# Redesigning a nanobody against a SiaC family protein

The target is a SiaC family regulatory phosphoprotein domain-containing protein from Pseudomonadota.

Target sequence: MTDIYIPATSDTPEINFKFSSNTLSMSGEAYPENGVEFFRPILRQLQSHLTSLNGDAIEFNFQLTYFNSVSTKIFFSMFELLNEYAKAHPNCVLLNWHHDEDDDTILELGQDIQEDFTWIDFNAVVLA

Starting nanobody, numbered sequentially rather than by an antibody scheme: EVQLVESGGGLVQAGGSLRLSCVASGITLENTLMAWYRQPPGNERDWVATIFVSNTNPADSVKGRFTVSRDNAKNTLYLQMNSLEPEDTATYYCWDNLYLIWGQGTLVTVSS

Modelled complex:
């Protein structure tokens, strides 16, 4: 699977999905005008990549500082894919959830994700 | 246009069986993450079962009674429901994780 790099814009995040090394990251802010259209090709490629793996470890770095409700739904779709992979291959998915120390909203969302996606290994990381 | 269309619902007596179908158009279901949900009358939508590739995961309430499967040649997701109980009465929906879409639902009524 070919790696994906999409540079950040004023309303879309940087996407750096290095499928060749199973190191995936999203950073910046996510409130695209048409969030489904922006994220669907990325979600399709993630889904395709996961179907090609057989227990290889994956690291996902979530480094967003702002996102809207449409983007949140898509993030839950991404984490559902990763959680299903982790059910089939235990201990193979690490989610590094980056949050500002003073931003309770992002931290609370990370805690909800940890509760909902119990097969994913969850690591909260304070942004520097 | 991407669409999911459920069918196969109906009235069945307790202990009976039904097979629901979800036919997709505009997308290929092969290896995609899909799920069945149900909404009992007057209640919220509840998760029933998920399939991703060949891995399936039923909810505890239907484990051993319901089986999800996929036919790639027909681009169709199935839910086989056995040993039906009145509490299984609901509108059943299929869901596609890639397109974030629901079908319109098919009503299952289980009489005692």
């Amino acid at each position: 699977m070919t790696d994906i790099y999409i540079p950040a814009t004023s309303d879309t995040p940087e996407i750096n999905f290095k499928f060749s090394s199973n190191t995936l990251s999203m950073s910046g802010e996510a409130y695209p005008e048409n969030g489904v259209e922006f994220f669907r090709p990325i979600l399709r490629q993630l889904q395709s990549h996961l179907t090609s793996l057989n227990g290889d470890a994956i690291e996902f770095n979530f480094q967003l500082t702002y996102f809207n409700s449409v983007s949140t739904k898509i993030f839950f779709s991404m984490f559902e894919l990763l959680n299903e992979y982790a059910k089939a291959h235990p201990n193979c998915v690490l989610l590094n959830w980056h949050h500002d120390e003073d931003d309770d909203t992002i931290l609370e969302l990370g805690q909800d994700i940890q509760e909902d996606f119990t097969w994913i290994d969850f690591n909260a990381v304070v942004l520097a | 246009e991407v669409q999911l269309v459920e069918s196969g619902g109906g009235l069945v007596q307790a202990g009976g069986s039904l097979r629901l179908s979800c036919v997709a158009s505009g997308i290929t279901l092969e290896n995609t993450l899909m799920a069945w949900y149900r909404q009992p009358p007057g209640n919220e939508r509840d998760w029933v079962a998920t399939i991703f590739v060949s891995n399936t995961n039923p909810a505890d309430s239907v484990k051993g009674r319901f089986t999800v499967s996929r036919d790639n040649a027909k681009n169709t997701l199935y839910l086989q429901m056995n040993s039906l109980e009145p509490e299984d009465t609901a509108t059943y929906y299929c869901w596609d994780n890639l397109y974030l879409i629901w079908g319109q639902g098919t009503l299952v009524t289980v009489s005692s």

All structures and effects described here come from computation, and none has been measured in an experiment.

1. With T32H in CDR1 and N57S in CDR2, predicted binding is improved. T32 rests against the target's Q47, which H32 only grazes. S57 keeps the asparagine's hydrogen bond to the target's E84 and adds one to K87, so a small hydroxyl seems to suit this charged pair. The binder's N97 also trades a hydrogen bond with the target's S77 side chain for one with E80. Neither substitution can be credited alone, and both are carried forward.

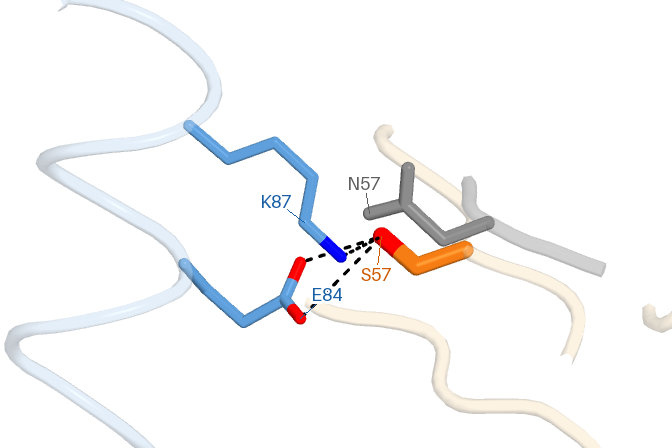
N57S beside target residues E84 and K87, with the old side chain in gray, the new one in orange and the target's residues in blue. Each close-up shows one of several predicted models, with close polar atoms joined by dashes; some don't hold up in repeat predictions, and the text doesn't count them.

2. F52H in CDR2 and L100H in CDR3 together are predicted to be severely damaging, leaving no reliable binding mode. F52 had lain against the target's Q47, T51, L81 and E84, and L100 against its V36, L43 and I74. Polar histidine is probably a poor substitute at one or both of these hydrophobic contacts.

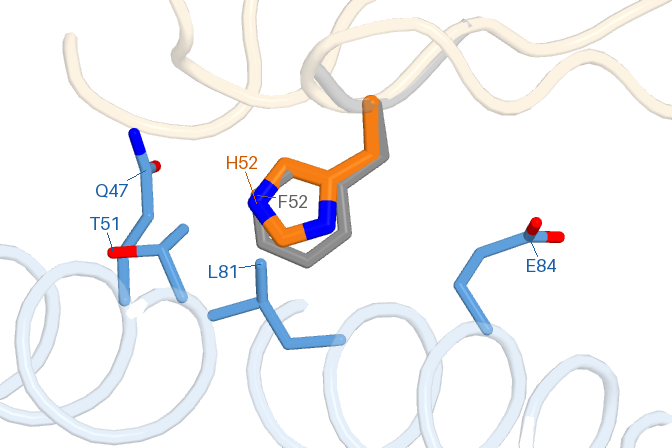
F52H overlaid on the earlier design's pose, with target residues Q47, T51, L81 and E84.

3. With L100M alone, predicted affinity is much higher. Methionine keeps the leucine's contacts with the target's V36 and I74 but loses L43, while the binder's H32 and L98 settle against the target's Q47 and R40, respectively. A flexible, unbranched side chain may fit this hydrophobic patch more comfortably, though the contacts hardly explain so large a gain. This becomes the best design so far.

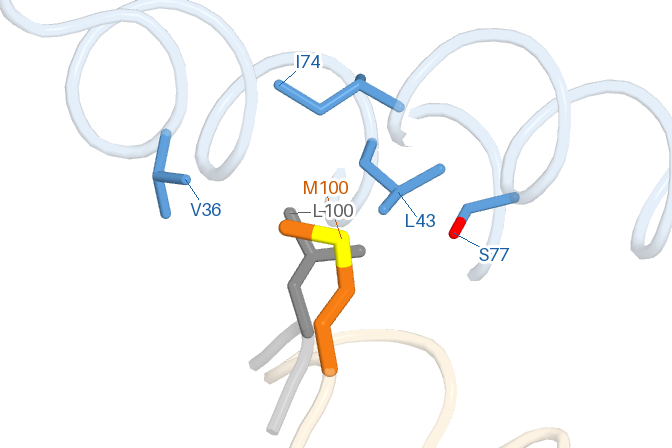
L100M with target residues V36, L43, I74 and S77.

4. Combining L33R in CDR1 with L98I in CDR3 greatly reduces predicted binding, and the nanobody docks differently. L33 had contacted the target's E80, L81 and E84, and L98 its R40, L43 and R44. Now R33 lies against the target's F38, and I98 just brushes its P41. Arginine might look like a natural partner for the glutamates, but it does not pair with them in this model.

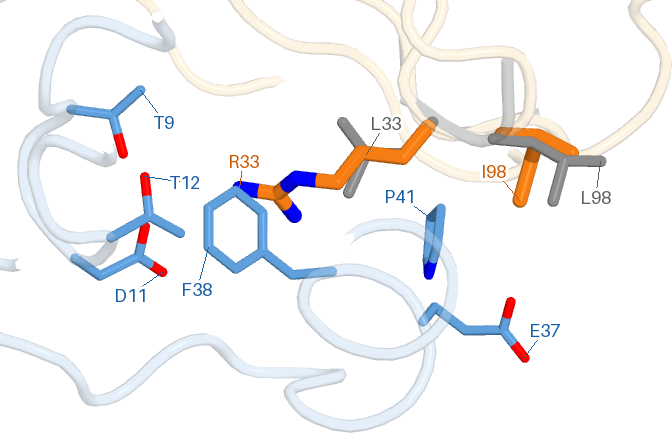
L33R and L98I, with the old binder overlaid on the new pose, near target residues including E37, F38 and P41.

5. The CDR3 substitution N97W is expected to hurt badly, and no dependable complex emerges. N97 had hydrogen-bonded to the target's E80 and to the backbone of its S77. Tryptophan is likely too bulky to lie so close to the helix, and it cannot readily reproduce the small amide's bonds.

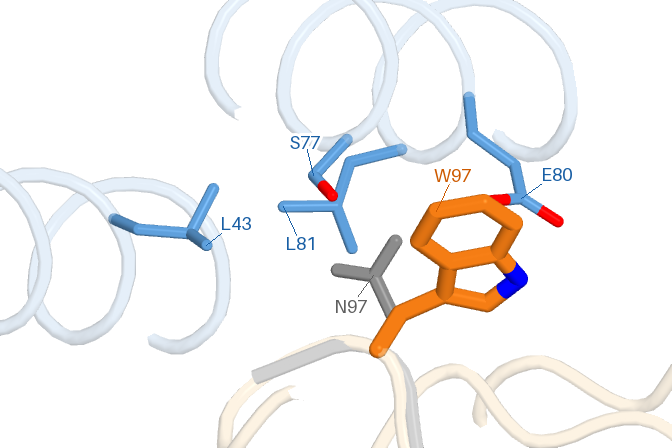
N97W overlaid on the earlier design's pose, with target residues L43, S77, E80 and L81.

6. With V53G in CDR2, the modelled interface improves. Valine leans on the target's T51, whereas glycine scarcely reaches it. Instead, the binder's F52 picks up contact with that threonine, and N97 regains contact with the target's L81. Removing the branched side chain may let the loop seat its phenylalanine better. G53 is carried forward.

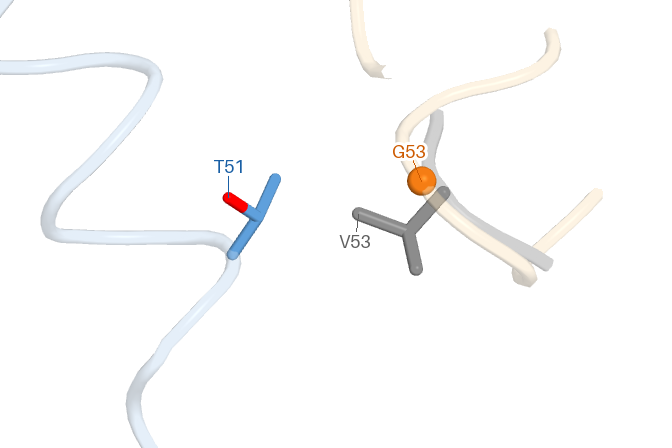
V53G beside target residue T51.

7. Predicted affinity is far lower when L33I is joined by W95Q and N97R in CDR3, and the nanobody cannot be placed with confidence. All three positions had faced the same target helix: L33 at E80, L81 and E84, W95 lightly at S77 and E80, and N97 at S77, E80 and L81. Reshaping so much of one contact surface may disrupt its fit, but the blame cannot be divided here.

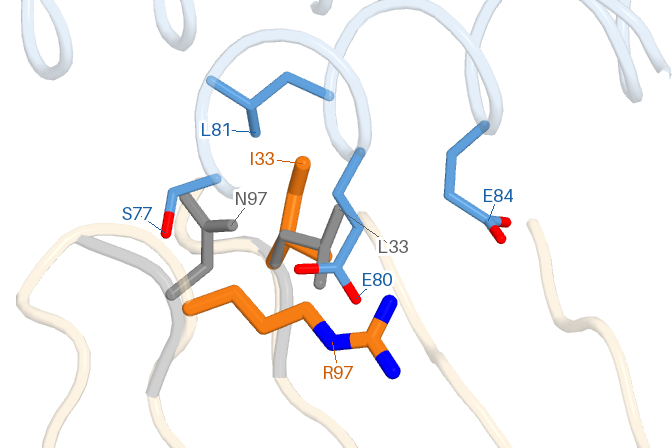
N97R and L33I overlaid on the earlier design's pose, with target residues S77, E80, L81 and E84.

8. H32W, G53I and S57W together are predicted to be highly damaging, with no credible docking. Before the change, H32 touched the target's Q47, G53 skimmed its T51, and S57 hydrogen-bonded to its E84. Every replacement is larger, so crowding is a plausible cause.

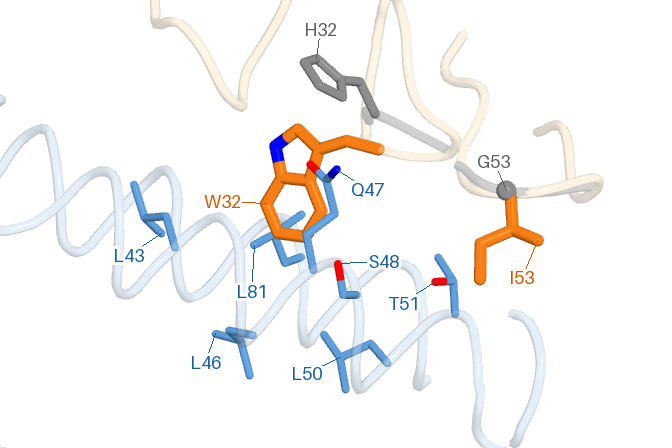
H32W and G53I overlaid on the earlier design's pose, near target residues including Q47, L50 and T51.

9. With T50G and F52R in CDR2, plus L98D, predicted binding is sharply reduced and the pose becomes uncertain. The binder's T50 had touched the target's E84, F52 had spanned its Q47, L50, T51, L81 and E84, and L98 had covered its R40, L43 and R44. Charged replacements could in principle form salt bridges, but the hydrophobic contacts they displace probably matter more.

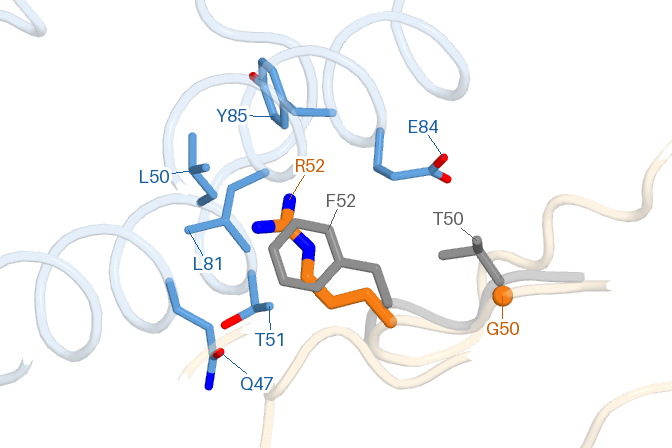
F52R and T50G overlaid on the earlier design's pose, near target residues including L50, T51, L81 and E84.

10. N31G in CDR1 leaves predicted binding essentially unchanged. Asparagine rests against the target's T51, while glycine makes only glancing contact with T51 and Q47. The side chain appears dispensable, but the best design so far keeps N31.

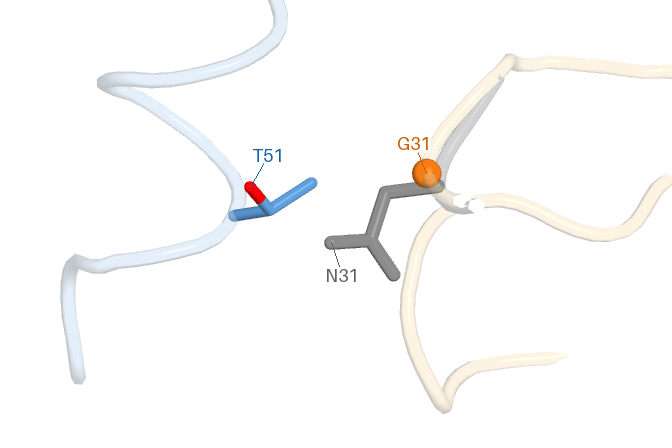
N31G beside target residue T51.

11. On its own, S57L makes predicted affinity much lower, and no convincing complex forms. Leucine cannot make the serine's hydrogen bond to the target's E84, and it brings a larger, greasy group to a charged surface. Either feature could account for the loss.

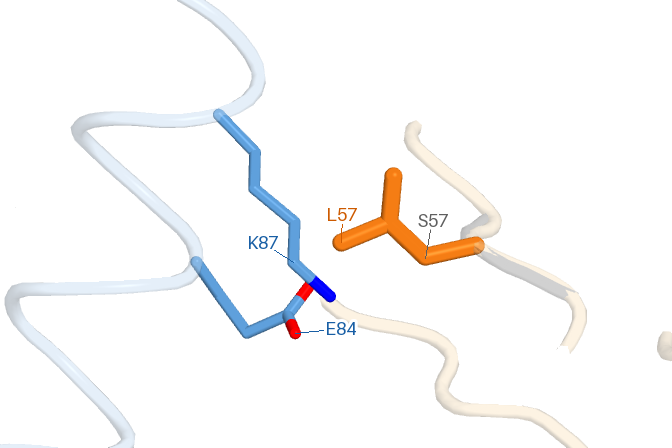
S57L overlaid on the earlier design's pose, with target residues E84 and K87.

12. L33I, now tested singly, is predicted to be very damaging, with no trustworthy pose. Leucine had nestled against the target's E80, L81 and E84. Isoleucine has the same size and similar hydrophobicity but branches closer to the backbone, which suggests that exact shape matters here. This substitution could have been enough to cause the loss in variant 7.

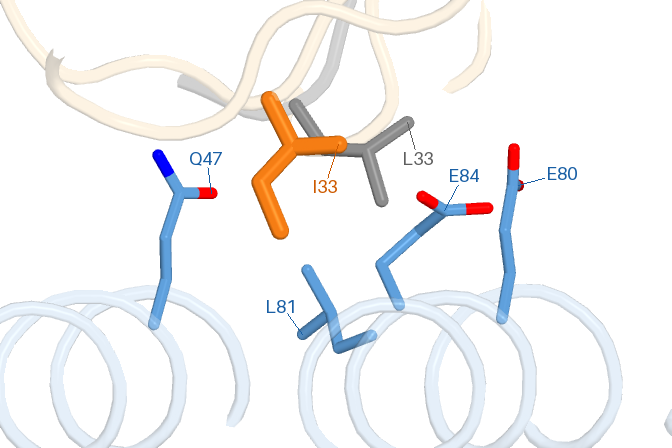
L33I with target residues Q47, E80, L81 and E84.

13. Pairing S57Y with N97M is expected to hurt greatly, and the model finds no reliable placement. Both original residues hydrogen-bond to the target, S57 to E84 and N97 to E80 and the S77 backbone. Methionine cannot replace those amide bonds, and tyrosine holds its hydroxyl much farther out than serine does.

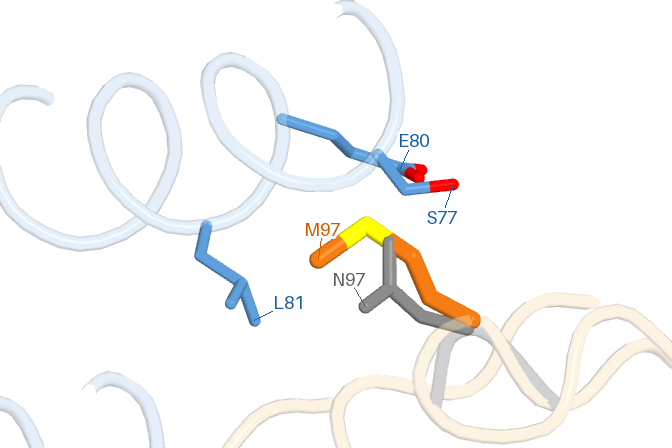
N97M overlaid on the earlier design's pose, with target residues S77, E80 and L81.

14. With L33H, S57Y and N97L, the modelled interface deteriorates drastically, leaving the docking unresolved. Polar histidine replaces the leucine against the target's L81, tyrosine replaces the serine bonded to its E84, and leucine replaces the amide bonded to its S77 and E80. Each position has already proved sensitive to a single substitution, so any of the three could be responsible.

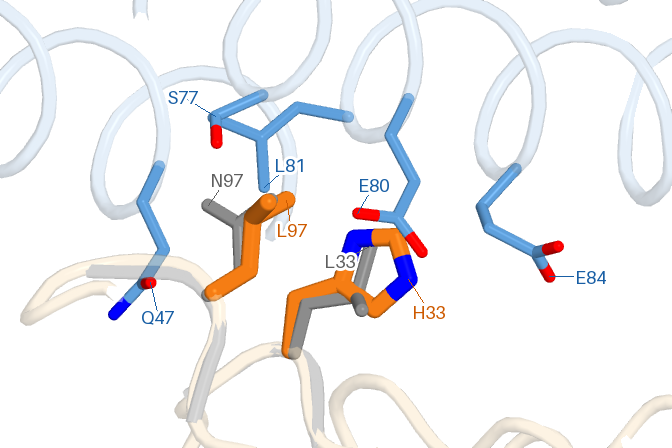
L33H and N97L overlaid on the earlier design's pose, with target residues Q47, S77, E80, L81 and E84.

15. Predicted binding is strongly reduced by H32Y together with L98I and Y99L in CDR3. Y32 still meets the target's Q47, and I98 retains its L43 and R44 while exchanging R40 for Q47. L99 stays against the target's R40 but lacks the tyrosine's hydrogen bond to R44. That missing bond is a reasonable suspect, although the other substitutions may contribute.

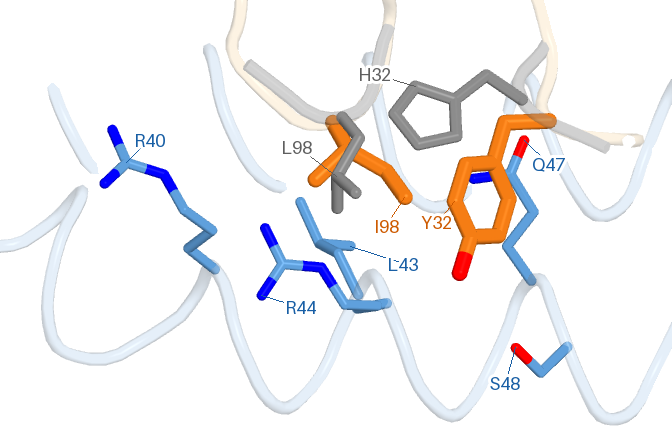
L98I and H32Y with target residues R40, L43, R44, Q47 and S48.

16. N31G, this time with N55T and P58A in CDR2, is predicted to be advantageous. G31 gives up the asparagine's contact with the target's T51 and forms a backbone hydrogen bond to its Q47, which H32 no longer leans on. N55 had only grazed the target's A88, and neither T55 nor either residue at position 58 makes lasting contact. The binder's S57 and W95 gain hydrogen bonds to the target's K87 and E80, respectively. Since N31G alone was neutral, the CDR2 changes may contribute indirectly, perhaps through loop shape. All three are carried forward.

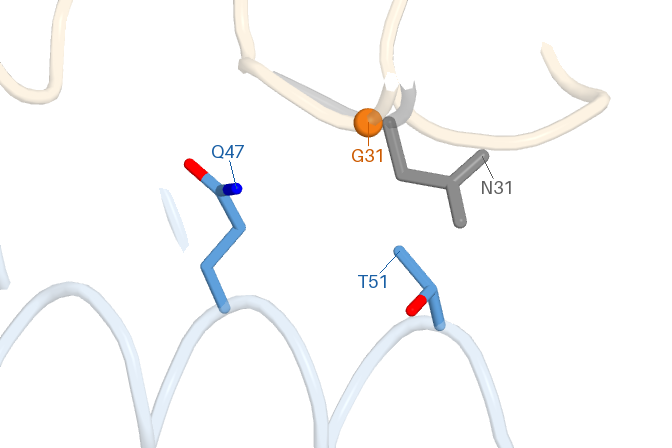
N31G with target residues Q47 and T51.

17. With M100N, predicted affinity is lower. Methionine lies against the target's V36, I74 and S77, whereas the shorter, polar asparagine makes no persistent contact. The hydrogen bonds from the binder's G31, S57 and W95 to the target's Q47, E84 and E80 also disappear. This suggests that the hydrophobic contact helps steady the wider interface, and M100 stays.

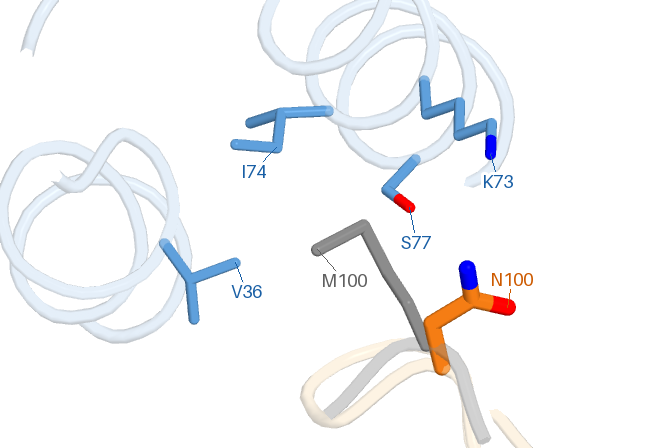
M100N with target residues V36, K73, I74 and S77.

18. S54A in CDR2 is predicted to be tolerated, with binding about the same. Neither serine nor alanine makes sustained contact with the target, which fits the lack of effect. The substitution is not kept.

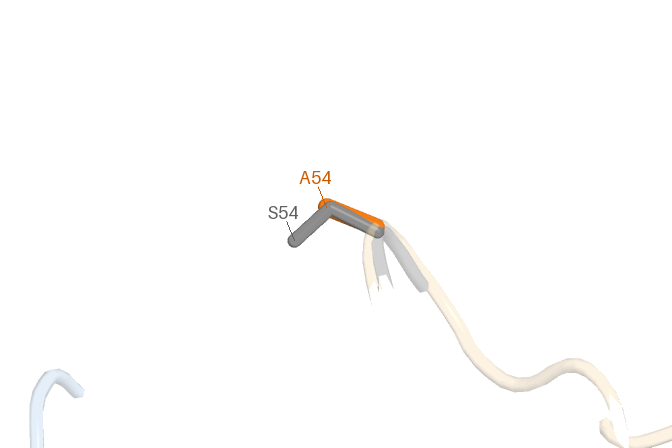
S54A, with no target residue close enough to be drawn.

The best design overall is variant 16, which carries N31G, T32H, V53G, N55T, N57S, P58A and L100M. Its interface is modelled with confidence, and its predicted binding is far better than that of the starting nanobody.

Final sequence: EVQLVESGGGLVQAGGSLRLSCVASGITLEGHLMAWYRQPPGNERDWVATIFGSTTSAADSVKGRFTVSRDNAKNTLYLQMNSLEPEDTATYYCWDNLYMIWGQGTLVTVSS

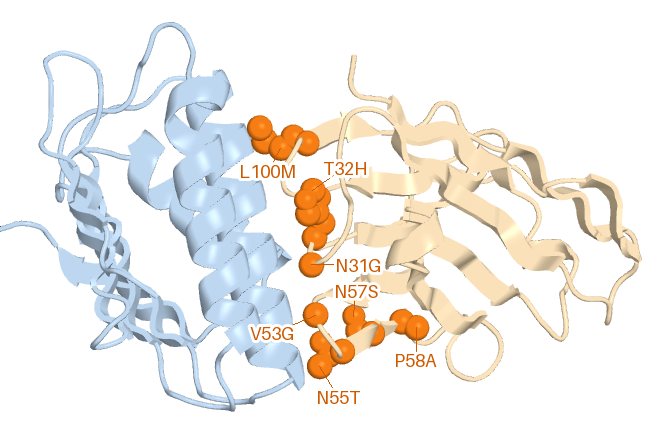
The whole final complex, with the target in pale blue, the binder in pale orange and the side chains that differ from the start as orange spheres.

Against this helical surface, the predictions favor well-fitted hydrophobic side chains at several binder positions: L33 against the target's E80, L81 and E84, F52 reaching its L50 and L81, L98 across its R40, L43 and R44, and M100 on its V36 and I74. The evidence is most direct at position 33, where even isoleucine is predicted to be damaging, and at position 100, where methionine outperforms both leucine and asparagine. F52 and L98 were only changed alongside other residues.

Around these contacts, the predictions favor compact polar residues, with S57 bonding to the target's E84 and K87, and N97 to its E80 and S77 backbone. The binder's Y99 and W95 add hydrogen bonds to the target's R44 and E80, though neither was tested alone. Glycine suits position 53 and is tolerated at 31, where the backbone can bond to the target's Q47. The changes to avoid, by these predictions, are bulky or greasy side chains at 57 and 97, a reshaped side chain at 33, and polar or charged replacements for the hydrophobic contacts, even where a nearby target charge looks inviting.